The target was an SGNH hydrolase-type esterase domain-containing protein from Pseudomonadota.

Target sequence: MLECLILGDSIARGTGRAVNALYDPGCDVQAEQSASTERILAWQKPAKYYGTIIVAVGSNDAAGRRLSDRLARLRRGLATRKVVWLLPYARPQAYAVRSIAVRYGDRVIDLATFRSRDRVHPASYGDIANALFE

Starting nanobody, numbered sequentially along the chain: QVQLVESGGGVVQPGRSLRLSCAASGFTFSRYEMGWYRQAPGKQRELVASILAYDGYAYYADSVKGRFTISRDNSKNTMYLQMNSLKPEDTAVYYCAKPNNLLDDDPNNVWGQGTQVTVSS

Co-folded model of the target and the binder:
Amino acid sequence: MLECLILGDSIARGTGRAVNALYDPGCDVQAEQSASTERILAWQKPAKYYGTIIVAVGSNDAAGRRLSDRLARLRRGLATRKVVWLLPYARPQAYAVRSIAVRYGDRVIDLATFRSRDRVHPASYGDIANALFE
Amino acid sequence: QVQLVESGGGVVQPGRSLRLSCAASGFTFSRYEMGWYRQAPGKQRELVASILAYDGYAYYADSVKGRFTISRDNSKNTMYLQMNSLKPEDTAVYYCAKPNNLLDDDPNNVWGQGTQVTVSS
């Protein structure tokens, strides 16, 4: 793992901490608690190129066409060779993210296969980090 | 050492059915999206169907939608492809995969050895 960015909400933050505890060098992290996809779209684009971008979004969004449109805009703006999506626990949002992943051939990790602390956050971010690089 | 072993291929007449199986080992099968791909002679390998682990939510290529059904049994570490209403253009080697990326060119994708499906009149 040479150069990676972990991008998104509180799940991206927790995942970033876990990855960077396990790997040196780890990934850069751009994360904001409770960030919606709309909020993340407003961020300044990274100045650095990343070979892999890991994205955790959707947990702070209402499901529907607006989310799907914003996810598509977000994906189009990512200049990278490889995207990995962490699908939210909530199914409508997970399916919206998965639809974008299929369109671009991106990898997904479905958080719902991991035990949740509160139906939004994984109980163990170490398990997520291991799955990313297994 | 991730291992994927396909079975269930064969020669059938158009309009008939086959069911492919993929036995998986060496990883926590219940956590990963899995996929079926196929490669016809002289063509690139293409994604046929993929399936999420948690709830079995599936994707199908347009060419097989309505005829093929992907499924999984996490308790048996096995993925299936039920292929109904088979056509000559479905003739290919079918591969199960643990995709790192759904694109065929990702070197971290893990493939089985494939099983031949031949549909001929």

All structures and outcomes described here were computational predictions, not measurements.

## Variant 1: position 50

Changing the nanobody's serine 50 to arginine made the modelled interaction much weaker. Ser50, in CDR2, had hydrogen-bonded to target Arg98. The variant could not be placed reliably, but a long, positive side chain would plausibly crowd and repel that arginine.

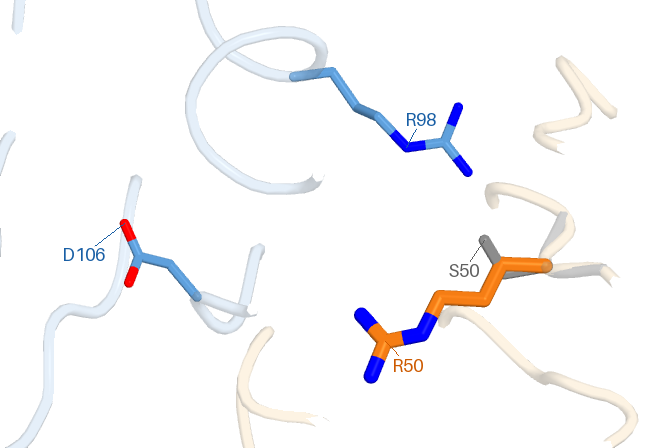
Serine 50 (gray) to arginine (orange), overlaid on the baseline pose, with target Arg98 and Asp106 in blue. Each close-up shows one of several predicted models, with close polar atoms joined by dashes; the description keeps to bonds found in a majority of the models.

## Variant 2: position 50

Serine 50 to glutamate also gave a large predicted loss, with no dependable binding geometry. Since glutamate complements the charge of target Arg98, the two results suggested that this site needed a small side chain.

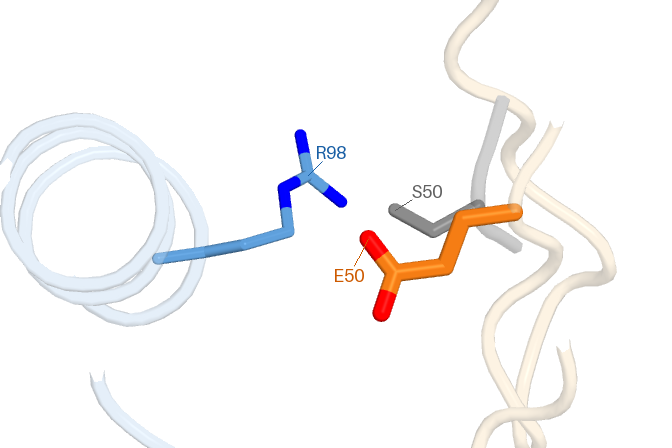
Serine 50 to glutamate, beside target Arg98.

## Variant 3: position 54

Tyrosine 54 to asparagine, in CDR2, was far inferior by the score. The ring had rested against target Arg91, Ala112 and Thr113, whereas asparagine reached only Ala112. It probably gave up packing without supplying hydrogen bonds in return, and a new contact between binder Tyr57 and target Arg98 did not compensate.

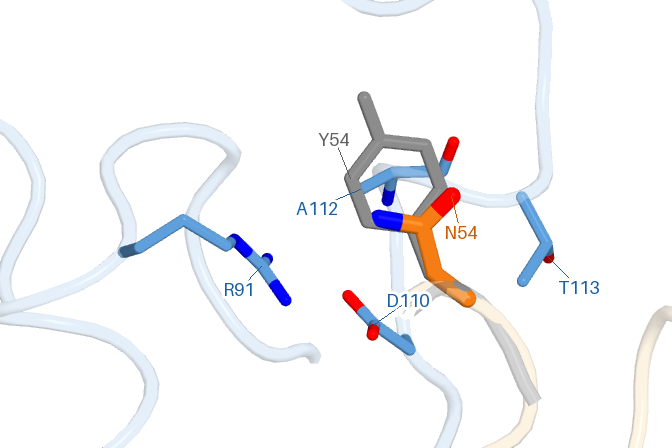
Tyrosine 54 to asparagine, with target Arg91, Asp110, Ala112 and Thr113.

## Variant 4: positions 33, 54 and 57

Glutamate 33 to tyrosine, tyrosine 54 to leucine and tyrosine 57 to tryptophan together greatly weakened the modelled interaction. The substitutions removed the CDR1 charge that had paired with target Arg98 and replaced rings lying against target Arg91 and Tyr95. The resulting pose was uncertain, and no single substitution could be blamed.

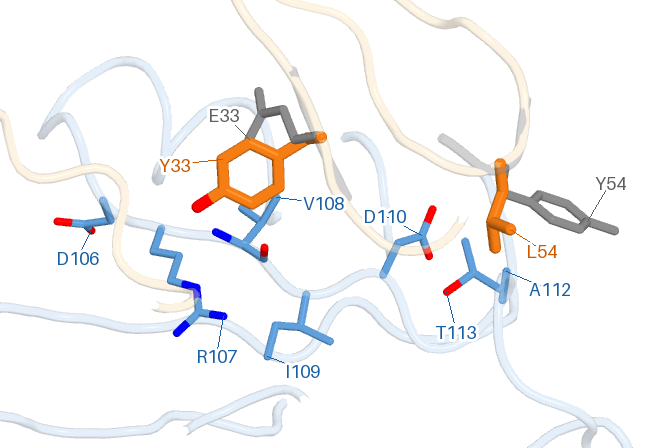
Tyrosine 54 to leucine and glutamate 33 to tyrosine on the baseline pose, near target Val108, Asp110 and Ala112.

## Variant 5: position 52

A large predicted loss followed the change of leucine 52 to glutamine. This CDR2 leucine had nestled against target Leu87 and Arg98. No reliable complex emerged, perhaps because a polar amide was a poor partner for the hydrocarbon portions of those side chains.

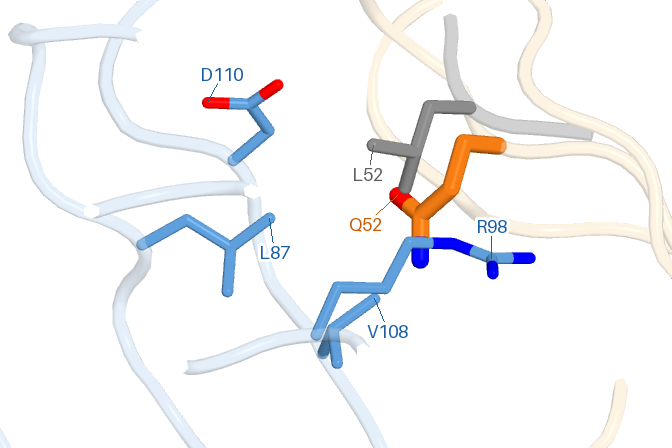
Leucine 52 to glutamine, with target Leu87, Arg98, Val108 and Asp110.

## Variant 6: position 55

Aspartate 55 to glutamine, in CDR2, scored far below the baseline. Asp55 had formed a salt bridge with target Arg91 and both touched and hydrogen-bonded to target Tyr95. Although the variant's placement was unresolved, these interactions apparently outweighed any repulsion from nearby target Asp110.

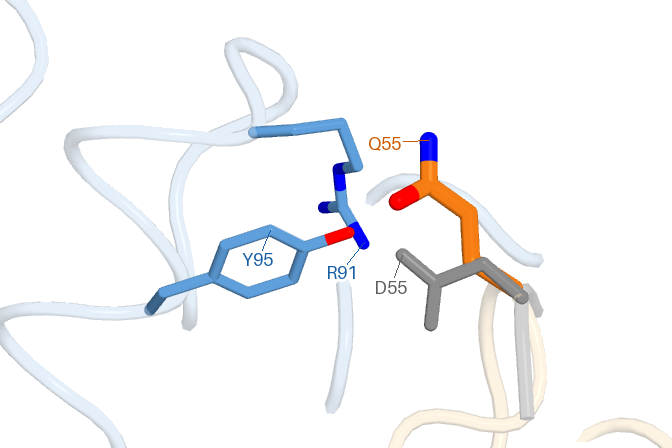
Aspartate 55 to glutamine on the baseline pose, with target Arg91 and Tyr95.

## Variant 7: position 55

With aspartate 55 to threonine, the modelled interaction again became much weaker, and the pose was again uncertain. Neither a long nor a short neutral residue had replaced aspartate, consistent with a need for negative charge facing target Arg91.

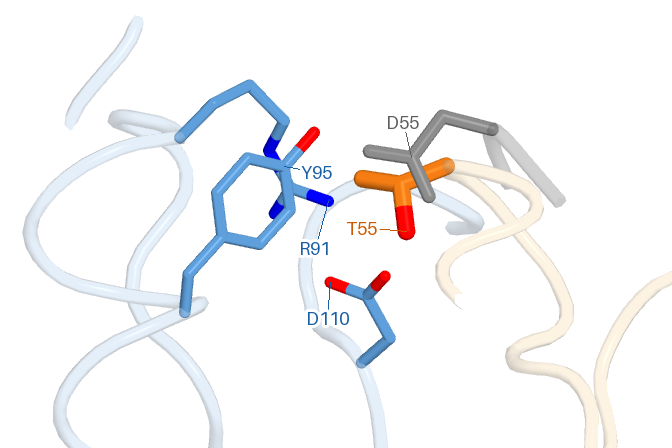
Aspartate 55 to threonine on the baseline pose, with target Arg91, Tyr95 and Asp110.

## Variant 8: position 101

Asparagine 101 to tyrosine, in CDR3, produced a predicted gain and became the baseline. Asparagine had hydrogen-bonded to the backbone of target Gly105. Tyrosine instead lay against target Val84, Arg107, Val108, Ile109 and Leu132, hydrogen-bonding to the Val108 backbone and, through its own backbone, to target Lys82. Covering this largely hydrophobic patch probably explained the gain.

Elsewhere, binder Phe27, Tyr32 and Tyr57 gained contacts with target Glu134, Ala131 and Arg98, respectively, while binder Leu102 left target Val102 and Gly105.

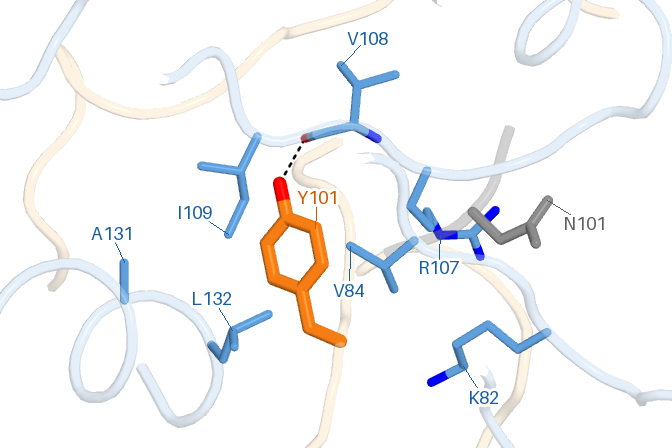
Asparagine 101 to tyrosine, with the earlier binder overlaid on the new pose, near target Lys82, Val84, Ile109 and Leu132.

## Variant 9: position 57

Tyrosine 57 to lysine was far inferior to the new baseline by the score. The CDR2 ring had leaned on target Tyr95 and Arg98. Lysine yielded no trustworthy pose, possibly because it removed a flat packing surface and brought positive charge near an arginine.

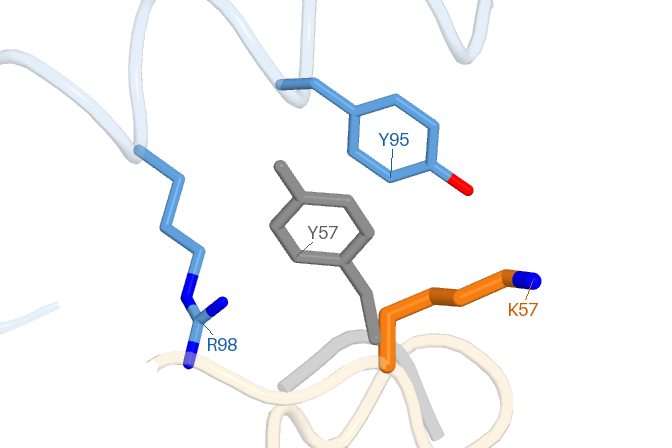
Tyrosine 57 to lysine on the baseline pose, with target Tyr95 and Arg98.

## Variant 10: positions 55, 57 and 101

Combining aspartate 55 to glutamate, tyrosine 57 to isoleucine and tyrosine 101 to serine caused a large predicted loss. The acid facing target Arg91 was lengthened, and rings were removed from beside target Tyr95 and the hydrophobic patch. The complex could not be modelled with confidence, and the individual effects were inseparable.

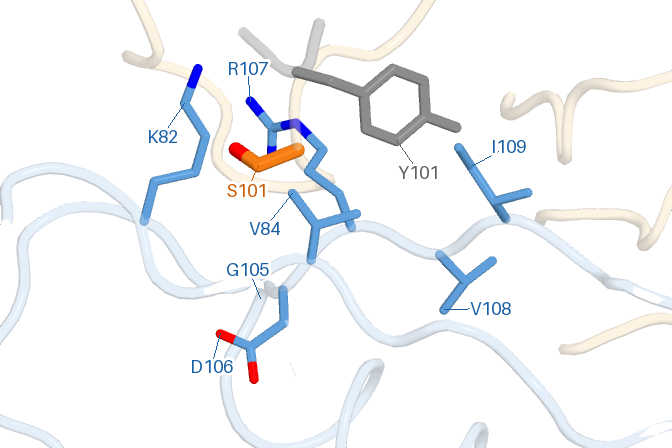
Tyrosine 101 to serine on the baseline pose, near target Lys82, Val84, Arg107 and Ile109.

## Variant 11: position 101

Changing tyrosine 101 to leucine strengthened the modelled interaction, and the substitution was carried forward. Leucine lost the contacts with target Val108 but kept those with Lys82, Val84, Arg107, Ile109 and Leu132, suggesting that hydrophobic fit mattered more than a ring or hydroxyl. Binder Arg31 also gained a hydrogen bond to the backbone of target Thr113, while binder Tyr57 lost its packing against target Arg98 and binder Asn108 its backbone bond to target Arg107.

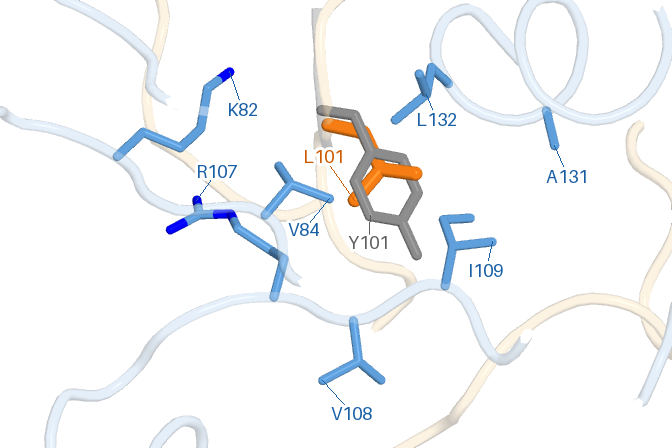
Tyrosine 101 to leucine, among target Val84, Arg107, Ile109 and Leu132.

## Variant 12: positions 52, 57 and 103

Leucine 52 to phenylalanine, tyrosine 57 to arginine and leucine 103 to tryptophan jointly made the modelled interaction far weaker. The two leucines had touched target Leu87 and Phe133, respectively, and the tyrosine target Tyr95. Added bulk or positive charge near target Arg98 may have been responsible, but no reliable structure was available to tell.

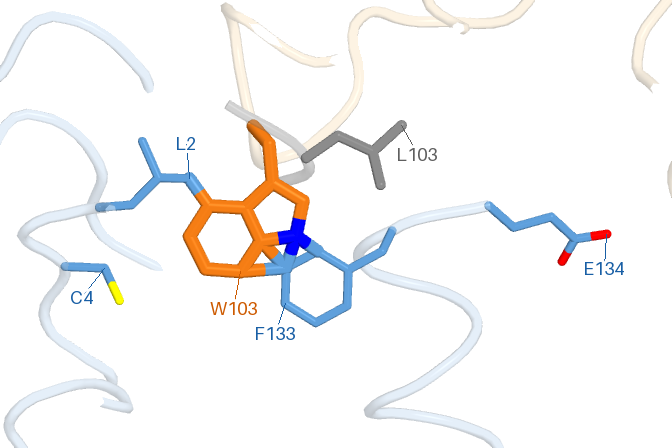
Leucine 103 to tryptophan, with target Leu2, Cys4, Phe133 and Glu134.

## Variant 13: positions 59, 98 and 108

Tyrosine 59 to methionine, lysine 98 to tyrosine and asparagine 108 to tyrosine together brought a large predicted loss. In CDR2, Met59 kept the contact with target Val102 and added target Arg98 and Ser99. In CDR3, Tyr98 preserved a hydrogen bond to the backbone of target Glu134, while Tyr108 made no lasting contact where asparagine had grazed target Arg107. Binder Asn100 and Pro107 lost their backbone bonds to that arginine, hinting at a disturbed loop, but the contacts did not fully explain so large a loss.

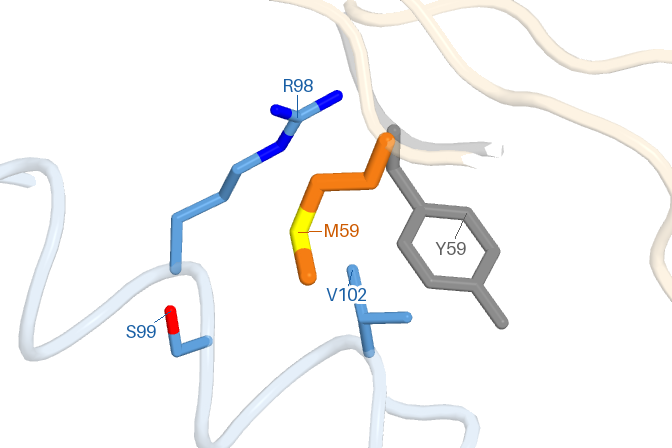
Tyrosine 59 to methionine, with target Arg98, Ser99 and Val102.

## Variant 14: positions 54, 101 and 107

The combination of tyrosine 54 to serine, leucine 101 to tyrosine and proline 107 to glycine was superior by the score and became the baseline. Ser54 stayed against target Ala112 and, unlike the earlier asparagine, hydrogen-bonded to target Arg91 and Asp110. Tyr101 regained its bond to the backbone of target Val108, Gly107 kept proline's backbone bond to target Arg107, and binder Leu102 lost contact with target Thr52.

Because tyrosine had previously scored below leucine at position 101, the gain probably arose from serine's polar contacts, glycine's flexibility or both, although neither substitution was tested alone.

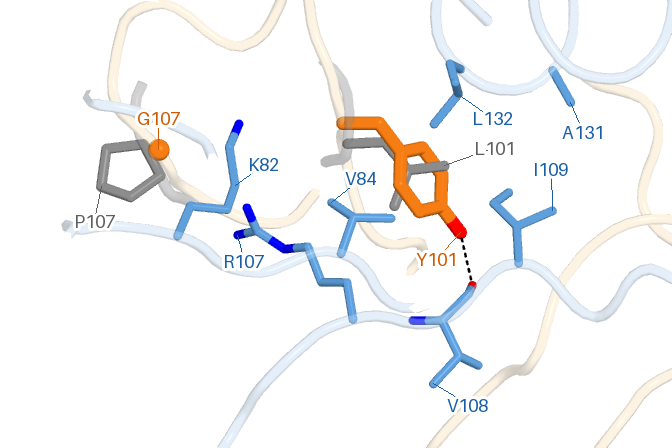
Leucine 101 to tyrosine and proline 107 to glycine, with target Lys82, Val84, Arg107, Val108 and Leu132.

## Variant 15: position 103

Leucine 103 to methionine left the modelled interaction essentially unchanged, so the baseline kept leucine. Both side chains rested against target Phe133, suggesting that this CDR3 site accepted either medium-sized hydrophobic residue.

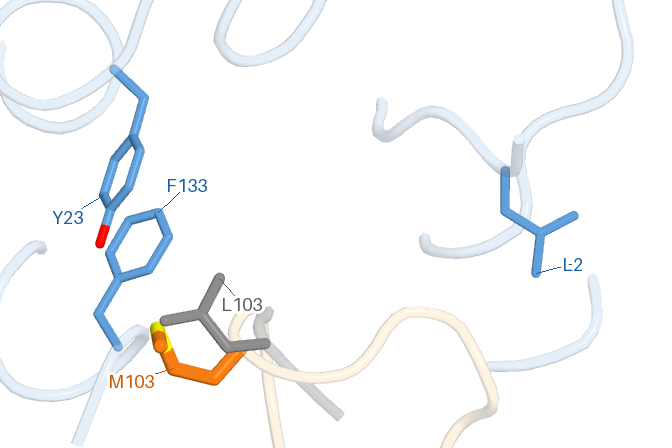
Leucine 103 to methionine, with target Leu2, Tyr23 and Phe133.

## The final design and the target's preferences

Variant 14 was the best design overall, with a confidently modelled interface and a large predicted gain over the start, from which it differed by Ser54, Tyr101 and Gly107.

Final sequence: QVQLVESGGGVVQPGRSLRLSCAASGFTFSRYEMGWYRQAPGKQRELVASILASDGYAYYADSVKGRFTISRDNSKNTMYLQMNSLKPEDTAVYYCAKPNYLLDDDGNNVWGQGTQVTVSS

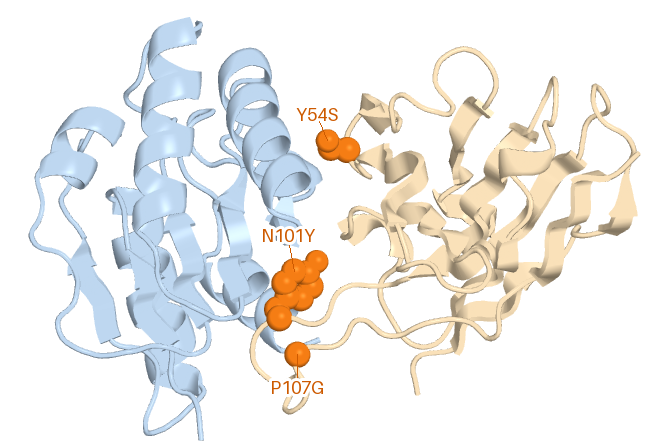
The final complex, with the target in pale blue, the binder in pale orange and side chains that differ from the start as orange spheres.

Around target Arg91 and Arg98, the predictions favored a binder with acids at positions 33 and 55, a small hydrogen-bonding residue at 50, leucine at 52 and tyrosine at 57. Position 54 appeared to need either tyrosine's broad packing or serine's hydrogen bonds. In CDR3, they favored leucine or tyrosine at 101 against target Val84, Ile109 and Leu132, and leucine or methionine at 103 against target Phe133. Binder Leu102 extended this hydrophobic contact in the final model, while the loop's backbone engaged target Arg107.

The predictions disfavored positive charge at binder positions 50 and 57, a longer side chain at 50 even when acidic, a polar amide at 52 or 54, and loss of the negative charge at 55.